# A nanobody against a TonB C-terminal domain

Target, from a Brevundimonas TonB C-terminal domain-containing protein: QRPTQNRGRPAPGQQGAGSAPRATGPQLAALGAQVTPNWNLNCDMPGMDDLVIRVTVRLSADGQIIGTPRLQDTRNDPTWRAASEAMLRALRATSPFTVPDGFQAQEVPFRFETKRQCGNR

Starting nanobody: QVQLVESGGGLVQAGGSLRLSCAASGFTFSSNDMHWYRQAPGKEREWVAAISSSGSSTHYADSVKGRFTISRDNAKNTVYLQMNSLKPEDTAVYYCNVNVLIYEYIGENYWGQGTQVTVSA

In silico complex, binder last:
């Protein structure tokens, strides 16, 4: 399934009257790239190089975070908490995001890997 | 097309055991963490367990820790949930979940159809 649709194709006969295209994959990736400079990890913690943080963020048309980012996993081990709390801080520090022209308010299903953040990309 | 198919659910008395399986296809199974969630009637879907792509680390919700064991067989593209010491509170539809990277920093969640587990007092 695609991140912006509830079906595989746009509705037949429905054209851009009253709707604009959702952000493209590369545009969404550019949003994620704005977050990682603010994501500060203690990479020496046990297991810090082996986490995948899944967090859904609703952004306004102006790139502001709406509501509270939602972590999909509710793990509570110390290394997980450190990485996920740092991610929440990174998201807040990034808001407002720089968004493409015509961006519509939408949920962005971010996926961040501590391995990439602690290693060379 | 990503598919996740759960099986192994059923009716069991409290204190009993069940083993759930989730057969996966349509993505690189060995490169992705796998998760189990559950949803009881009238409640939100809740995370239960996770296993890393290699199987080297596992994590559990506090409510199931010590009773449930997640495992995987990457040769069979299958993830398992061994559920021991079952309680009526474990009654739920159990779902297999994967988040697949679709663009840098962007994941997409896929869910199975679920398998019912009912634990009688």
């Amino acid at each position: 399934q695609r991140p912006t649709q509830n079906r595989g194709r746009p509705a037949p006969g429905q054209q851009g009257a009253g709707s604009a295209p959702r952000a493209t994959g590369p545009q969404l990736a550019a949003l994620g790239a704005q977050v990682t400079p603010n994501w500060n990890l203690n990479c020496d913690m046990p297991g810090m190089d082996d986490l995948v943080i899944r967090v859904t963020v609703r952004l306004s048309a102006d790139g502001q975070i709406i509501g509270t980012p939602r972590l999909q996993d509710t793990r509570n081990d110390p290394t997980w908490r450190a990485a996920s709390e740092a991610m929440l801080r990174a998201l807040r520090a990034t808001s407002p995001f720089t968004v493409p022209d015509g961006f519509q308010a939408q949920e962005v299903p971010f996926r961040f890997e501590t391995k990439r953040q602690c290693g060379n990309r | 097309q990503v598919q996740l198919v759960e099986s192994g659910g059923g009716l069991v008395q409290a204190g009993g055991s069940l083993r759930l399986s989730c057969a996966a296809s349509g993505f690189t199974f060995s490169s992705n963490d796998m998760h189990w969630y559950r949803q009881a009637p009238g409640k939100e879907r809740e995370w239960v367990a996770a296993i890393s792509s290699s199987g080297s680390s596992t994590h559990y919700a506090d409510s199931v820790k010590g009773r449930f064991t997640i495992s995987r067989d990457n040769a069979k593209n299958t993830v398992y949930l061994q559920m021991n010491s079952l309680k009526p509170e474990d009654t739920a539809v159990y779902y297999c979940n994967v988040n697949v990277l679709i663009y840098e920093y962007i994941g997409e969640n896929y869910w199975g159809q679920g398998t019912q587990v009912t634990v009688s007092a």

The site combines target strands bearing Arg54 and Pro109 to Glu113, loops bearing Asp50 and Gln72 to Asp77, and a helical surface from Gly25 to Thr36. The nanobody reaches it with its three binding loops, CDR1 to CDR3, and part of its framework.

All structures and changes in binding here come from prediction, not measurement. Each step edits the baseline, the best design so far. Numbering is sequential along each chain, without an antibody scheme, and residues are the binder's unless assigned to the target.

## 1. Positions 52 and 56

The CDR2 edits p.Ser52Thr and p.Ser56Arg come out ahead in the prediction. Both serines only graze target Asp50. Their replacements pack against it, and Arg56 adds a salt bridge, while framework Trp47 gains contact with target Asp73. A positive charge plausibly suits this acidic loop, though the edits are not separated. Both enter the baseline.

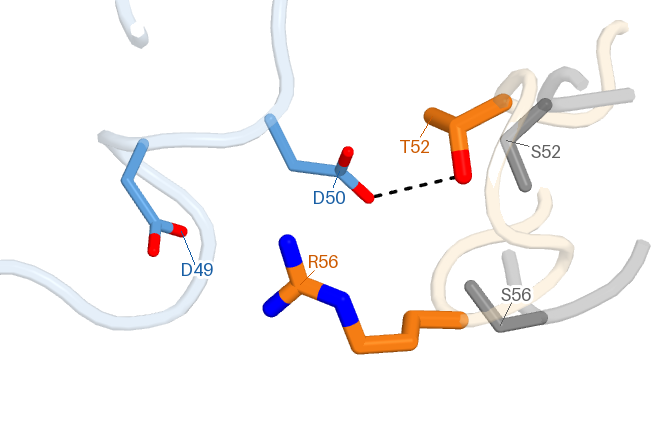
Edits p.Ser56Arg and p.Ser52Thr near target Asp49 and Asp50, with old side chains gray, new ones orange and target residues blue. Here and below, any dashes link polar atoms that lie close in one sampled model; the text counts only contacts that most of the models share.

## 2. Positions 32 and 52

Combining p.Asn32Glu in CDR1 with p.Thr52Tyr gives a large predicted loss. Glu32 turns a marginal contact with target Arg111 into a salt bridge. Tyr52 extends the packing from target Asp50 to Leu51 and hydrogen-bonds to target Arg75. The pose shifts, however, suggesting that these contacts come at the expense of the overall fit.

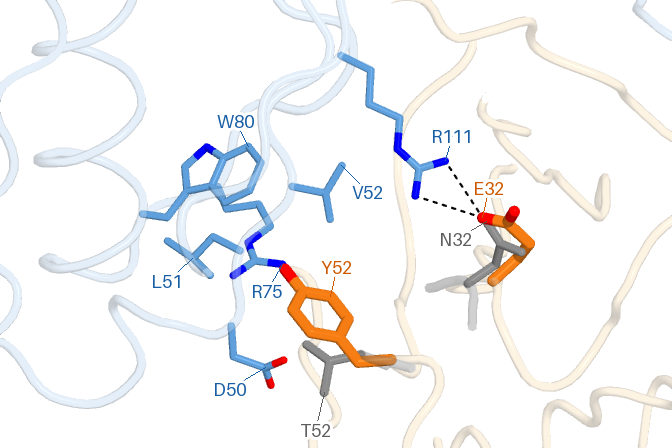
Edits p.Thr52Tyr and p.Asn32Glu with target Asp50, Leu51, Arg75 and Arg111.

## 3. Positions 50 and 102

The calculation disfavors p.Ala50Gly in CDR2 with p.Ile102Thr in CDR3. Ala50's faint contact with target Arg75 disappears, and neither residue at 102 touches the target steadily. Trp47 also loses target Asp73, and Ser57 its hydrogen bond to target Asp50. Glycine may loosen CDR2, but that explanation is indirect.

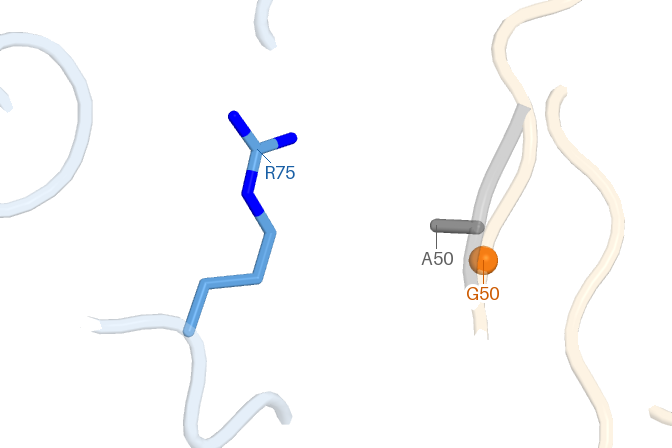
Edit p.Ala50Gly near target Arg75.

## 4. Positions 31 and 52

With p.Ser31Thr in CDR1 and p.Thr52Arg, the design is expected to be a weaker binder. Position 31 stays clear of the target. Arg52 keeps the packing on target Asp50 and adds a salt bridge and a hydrogen bond to its backbone, while Trp47 loses target Asp73. Arg56 already pairs with that aspartate, so another arginine may bring more crowding than benefit.

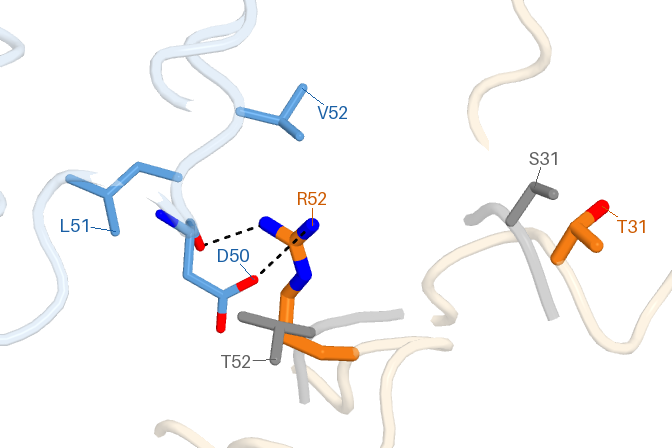
Edits p.Thr52Arg and p.Ser31Thr with target Asp50, Leu51 and Val52.

## 5. Positions 33, 99 and 107

Together, p.Asp33Glu in CDR1 and p.Asn99Ser and p.Gly107Ile in CDR3 yield a predicted gain. Asp33 only brushes target Val52, whereas the longer Glu33 reaches target Arg75 in a salt bridge. Asn99 packs on target Arg54 and hydrogen-bonds to target Arg111; Ser99 bonds to both, using its backbone for Arg111.

Ile107 retains glycine's backbone bond to target Pro109 and adds packing on target Arg54 and Pro109 to Arg111. Framework Tyr37 gives up a hydrogen bond to target Gln72. All three edits carry forward, with their individual shares unresolved.

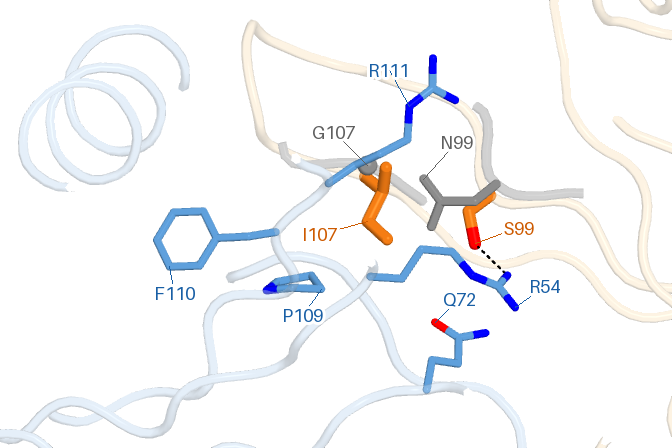
Edits p.Gly107Ile and p.Asn99Ser with target Arg54, Pro109, Phe110 and Arg111.

## 6. Positions 101, 103 and 105

The CDR3 edits p.Leu101His, p.Tyr103Ile and p.Tyr105Gln fall far behind in the prediction, with no reliable placement on the target. In the baseline, Leu101 rests on target Arg111, Tyr103 on target Gly25, and Tyr105 on target Gly32, Ala33, Thr36 and Phe112. Small helix residues leave room for broad rings, so losing both tyrosines is a plausible cause.

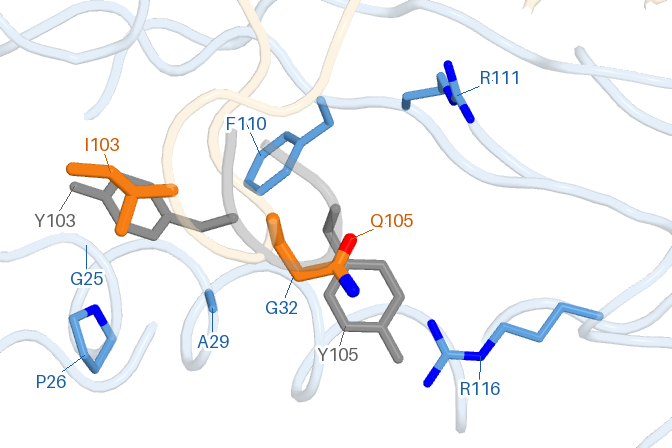
Edits p.Tyr105Gln and p.Tyr103Ile, overlaid on the baseline pose, near target Gly25, Pro26 and Gly32.

## 7. Positions 52 and 100

A large predicted loss follows p.Thr52Tyr with p.Val100Trp in CDR3. Tyr52 loses the packing on target Asp50. Val100 scarcely meets target Arg111, while Trp100 lies against target Asn6, Arg9 and Pro10, outside the site. The pose moves, and although Tyr37 regains its bond to target Gln72, the Glu33 salt bridge breaks, as do the bonds from Asn32 and Ser99 to target Arg111. Either ring could be responsible.

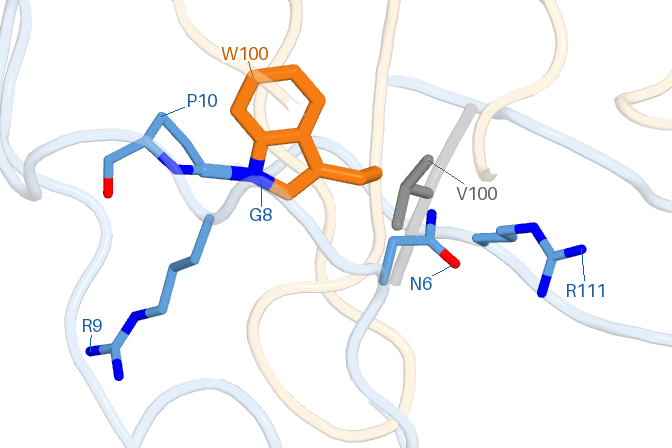
Edit p.Val100Trp with target Asn6, Arg9, Pro10 and Arg111.

## 8. Positions 99, 102 and 110

The calculation strongly disfavors p.Ser99Asn, p.Ile102Gln and p.Tyr110Ser, all in CDR3, and leaves the binding geometry uncertain. Only Ser99 has steady baseline contacts, to target Arg54 and Arg111, yet the starting design accommodates asparagine there. Ile102 or Tyr110 may instead support the loop's shape, which target contacts cannot reveal.

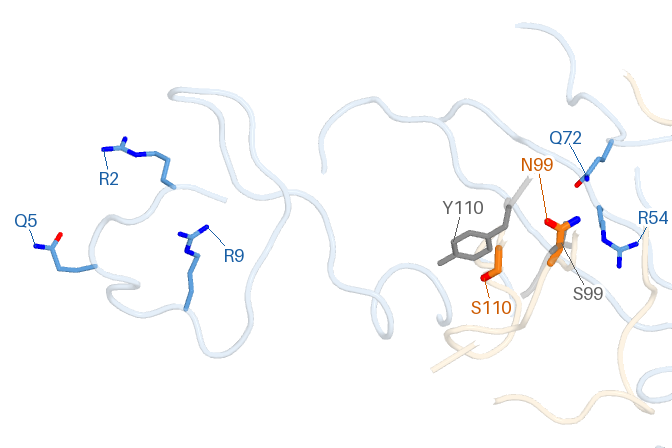
Edits p.Ser99Asn and p.Tyr110Ser with target Arg54 and Gln72.

## 9. Positions 99, 107 and 108

The CDR3 set p.Ser99Asp, p.Ile107Pro and p.Glu108Tyr comes out behind in the prediction. Asp99 replaces a hydrogen bond to target Arg54 with a salt bridge, and position 108 remains out of contact. Pro107 still packs on the target strand but, lacking an amide hydrogen, loses the backbone bond to target Pro109.

Tyr103 and Ile106 gain some helix packing, while His35, Tyr37 and Trp47 lose contacts with target Arg54, Gln72 and Asp73, respectively. The disrupted hydrogen bonding probably outweighs the new charge pair.

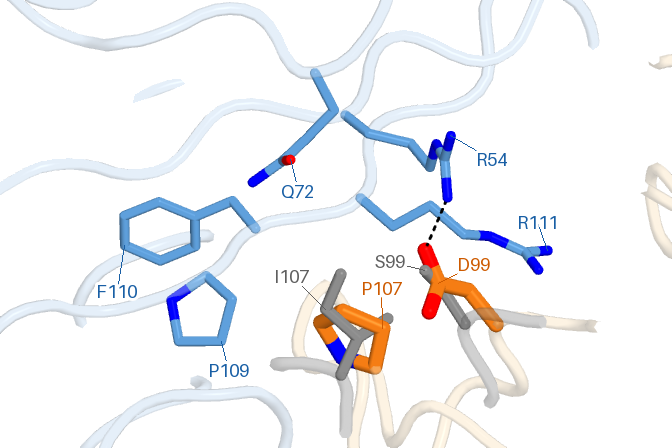
Edits p.Ile107Pro and p.Ser99Asp with target Arg54 and Pro109 to Arg111.

## 10. Positions 59, 99 and 104

With p.His59Tyr in CDR2, plus p.Ser99Trp and p.Glu104Tyr in CDR3, a much weaker binder is expected, and no dependable pose emerges. Baseline His59 packs on target Arg75, and Glu104 pairs with target Arg116. Tyr104 cannot supply that charge, and tryptophan may be too large for serine's place beside target Arg54.

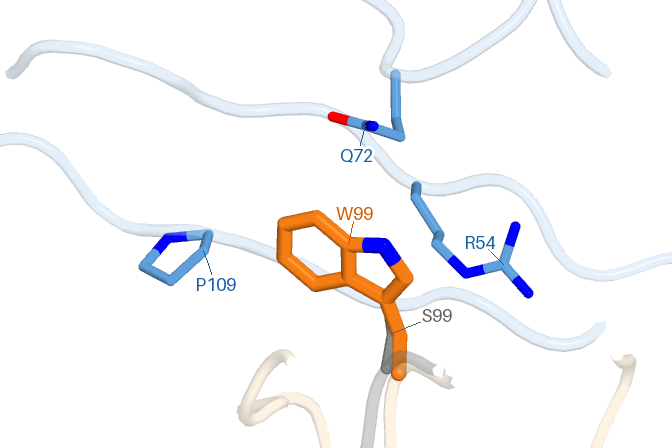
Edit p.Ser99Trp with target Arg54, Gln72 and Pro109.

## 11. Positions 32 and 105

Pairing p.Asn32His with p.Tyr105Phe brings a predicted loss. Phe105 preserves tyrosine's packing and its backbone bond to target Arg111. His32 loses asparagine's hydrogen bond to that arginine, and the Glu33 salt bridge and Ser99 backbone bond also disappear. The contacts point toward position 32, without isolating it.

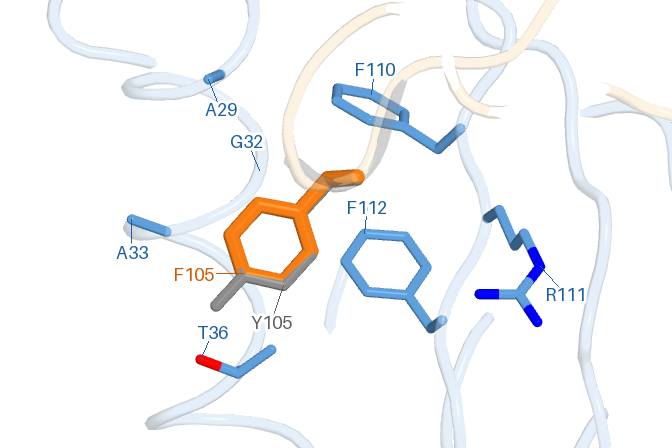
Edit p.Tyr105Phe with target Gly32, Ala33, Thr36 and Phe112.

## 12. Positions 31 and 52

The calculation favors p.Ser31Asp with p.Thr52Ser. Asp31 comes just within reach of target Arg111, where a negative charge may help. Ser52 trades threonine's packing on target Asp50 for a hydrogen bond, and Ser57 gains packing and a backbone bond to the same residue. The smaller side chain may let CDR2 settle closer. Both edits join the baseline, restoring the original residue at 52.

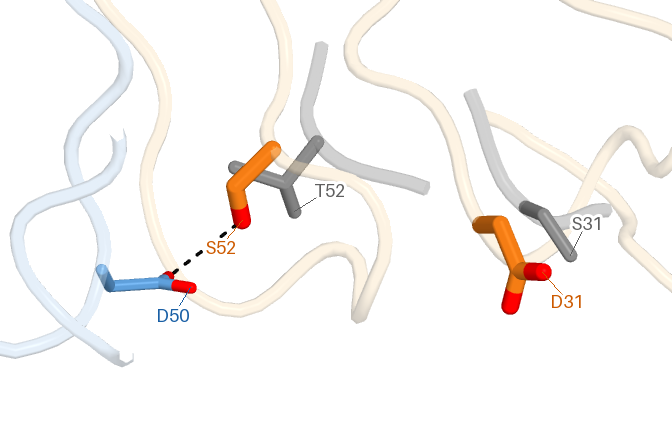
Edits p.Thr52Ser and p.Ser31Asp, shown with target Asp50.

## 13. Positions 33, 54 and 103

The edits p.Glu33Leu, p.Ser54Thr in CDR2 and p.Tyr103Leu produce a large predicted loss and no trustworthy pose. In the baseline, Glu33 packs on target Val52 and pairs with target Arg75, Ser54 skims target Asp50, and Tyr103 covers target Gly25 and Pro26. Removing the charge or the ring seems likelier to matter than the added methyl at 54.

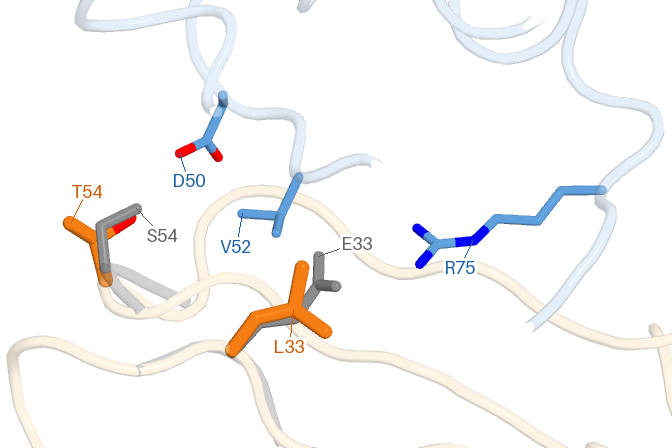
Edits p.Glu33Leu and p.Ser54Thr, overlaid on the baseline pose, with target Asp50, Val52 and Arg75.

## 14. Positions 97 and 109

At the base of CDR3, p.Asn97Thr and p.Asn109Leu are strongly disfavored by the calculation, which cannot settle on a pose. Baseline Asn97 hydrogen-bonds to target Arg54, and Asn109 to target Gln72. Threonine is shorter and leucine's side chain cannot hydrogen-bond, so these polar target groups may be left without partners.

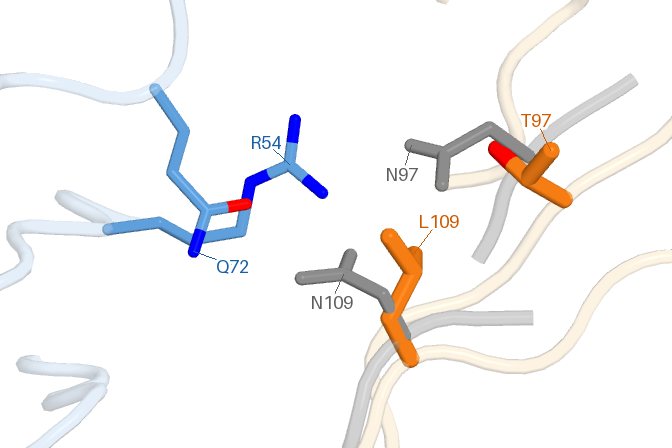
Edits p.Asn109Leu and p.Asn97Thr with target Arg54 and Gln72.

## 15. Positions 105 and 107

The prediction is essentially unchanged by p.Tyr105Phe with p.Ile107Gly, and the baseline stays. Phe105 keeps tyrosine's contacts and also touches target Arg116. Gly107 gives up side-chain packing but holds the backbone bond to target Pro109. Target Arg54 exchanges a hydrogen bond from Ser99 for one from Asn109. Unless the effects cancel, neither the hydroxyl at 105 nor the bulk at 107 appears essential.

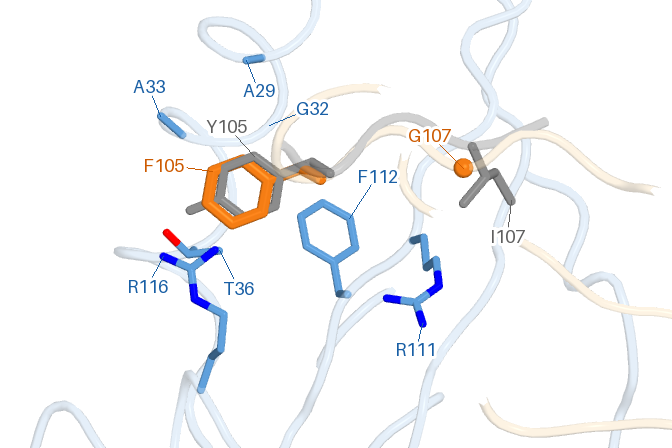
Edits p.Tyr105Phe and p.Ile107Gly with target Gly32, Thr36, Arg111 and Arg116.

## 16. Positions 54 and 101

A design with p.Ser54Lys and p.Leu101Gln lands far behind in the prediction. Lys54 loses serine's slight contact with target Asp50, and Gln101 hydrogen-bonds to target Arg111 in place of packing on it. Asn32 loses its bond to that arginine, Glu33 leaves target Val52, and the salt bridge from Arg56 to target Asp50 breaks. Arginine's flat face and aliphatic stem may be better served by leucine, though Lys54 could also cause the disruption.

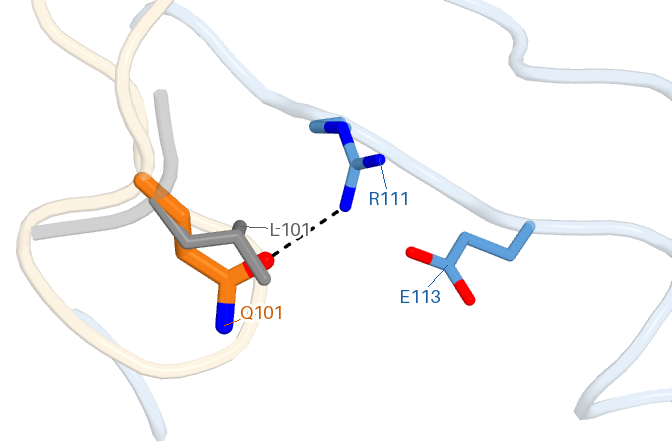
Edit p.Leu101Gln with target Arg111 and Glu113.

## 17. Positions 53 and 56

The CDR2 edits p.Ser53Arg and p.Arg56Glu are expected to weaken binding. Ser53 lies at the fringe of target Lys115; Arg53 pairs with target Glu113 but approaches the like charge of target Arg111. Glu56 forfeits the salt bridges to target Asp49 and Asp50, and Ser52 and Ser57 lose contacts with that loop. Charge repulsion could contribute at either position.

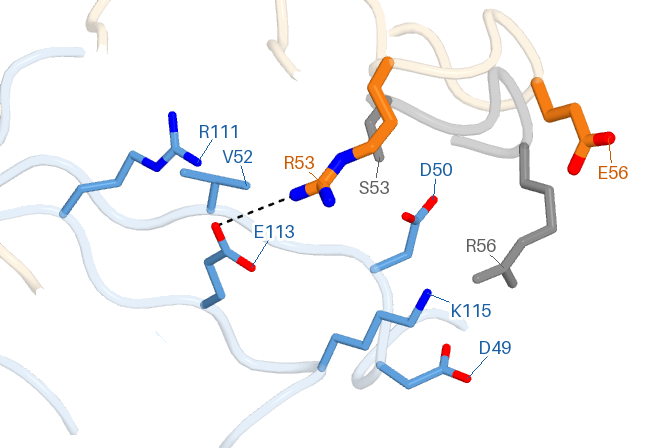
Edits p.Ser53Arg and p.Arg56Glu with target Asp49, Asp50, Arg111 and Glu113.

## The resulting design

The best design comes from step 12: QVQLVESGGGLVQAGGSLRLSCAASGFTFSDNEMHWYRQAPGKEREWVAAISSSGRSTHYADSVKGRFTISRDNAKNTVYLQMNSLKPEDTAVYYCNVSVLIYEYIIENYWGQGTQVTVSA

It differs from the start by p.Ser31Asp, p.Asp33Glu, p.Ser56Arg, p.Asn99Ser and p.Gly107Ile. It comes out far ahead in the prediction, with a confidently modelled interface.

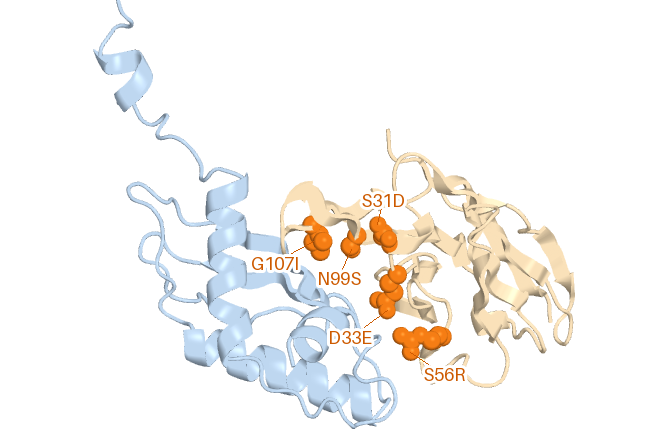
The final complex, with the target pale blue, the binder pale orange and side chains that differ from the start as orange spheres.

## What the target wants from a binder

Because the edits come in groups, preferences at single positions remain inferences. At the target's Asp49 and Asp50, the predictions favor Arg56 supported by small hydroxyl residues at 52 and 57. They favor Glu33 opposite target Arg75, where Trp47 and His59 also pack, and retain Glu104 opposite target Arg116.

Around target Arg54 and Gln72, the favored design offers hydrogen-bonding groups from His35, Tyr37, Asn97, Ser99 and Asn109. It meets target Arg111 with Asn32 and nonpolar Leu101, lays aromatic rings at 103 and 105 on the target helix, and packs Ile106 on target Leu28 and Phe110. The backbone at 105 and 107 pairs with the target strand, and either isoleucine or glycine at 107 preserves that pairing.

The predictions disfavor designs with large residues at 52, 99 or 100, proline at 107, an acid at 56, or without the CDR3 rings or its basal asparagines. Above all, they favor new salt bridges that leave the pose and neighboring contacts largely intact.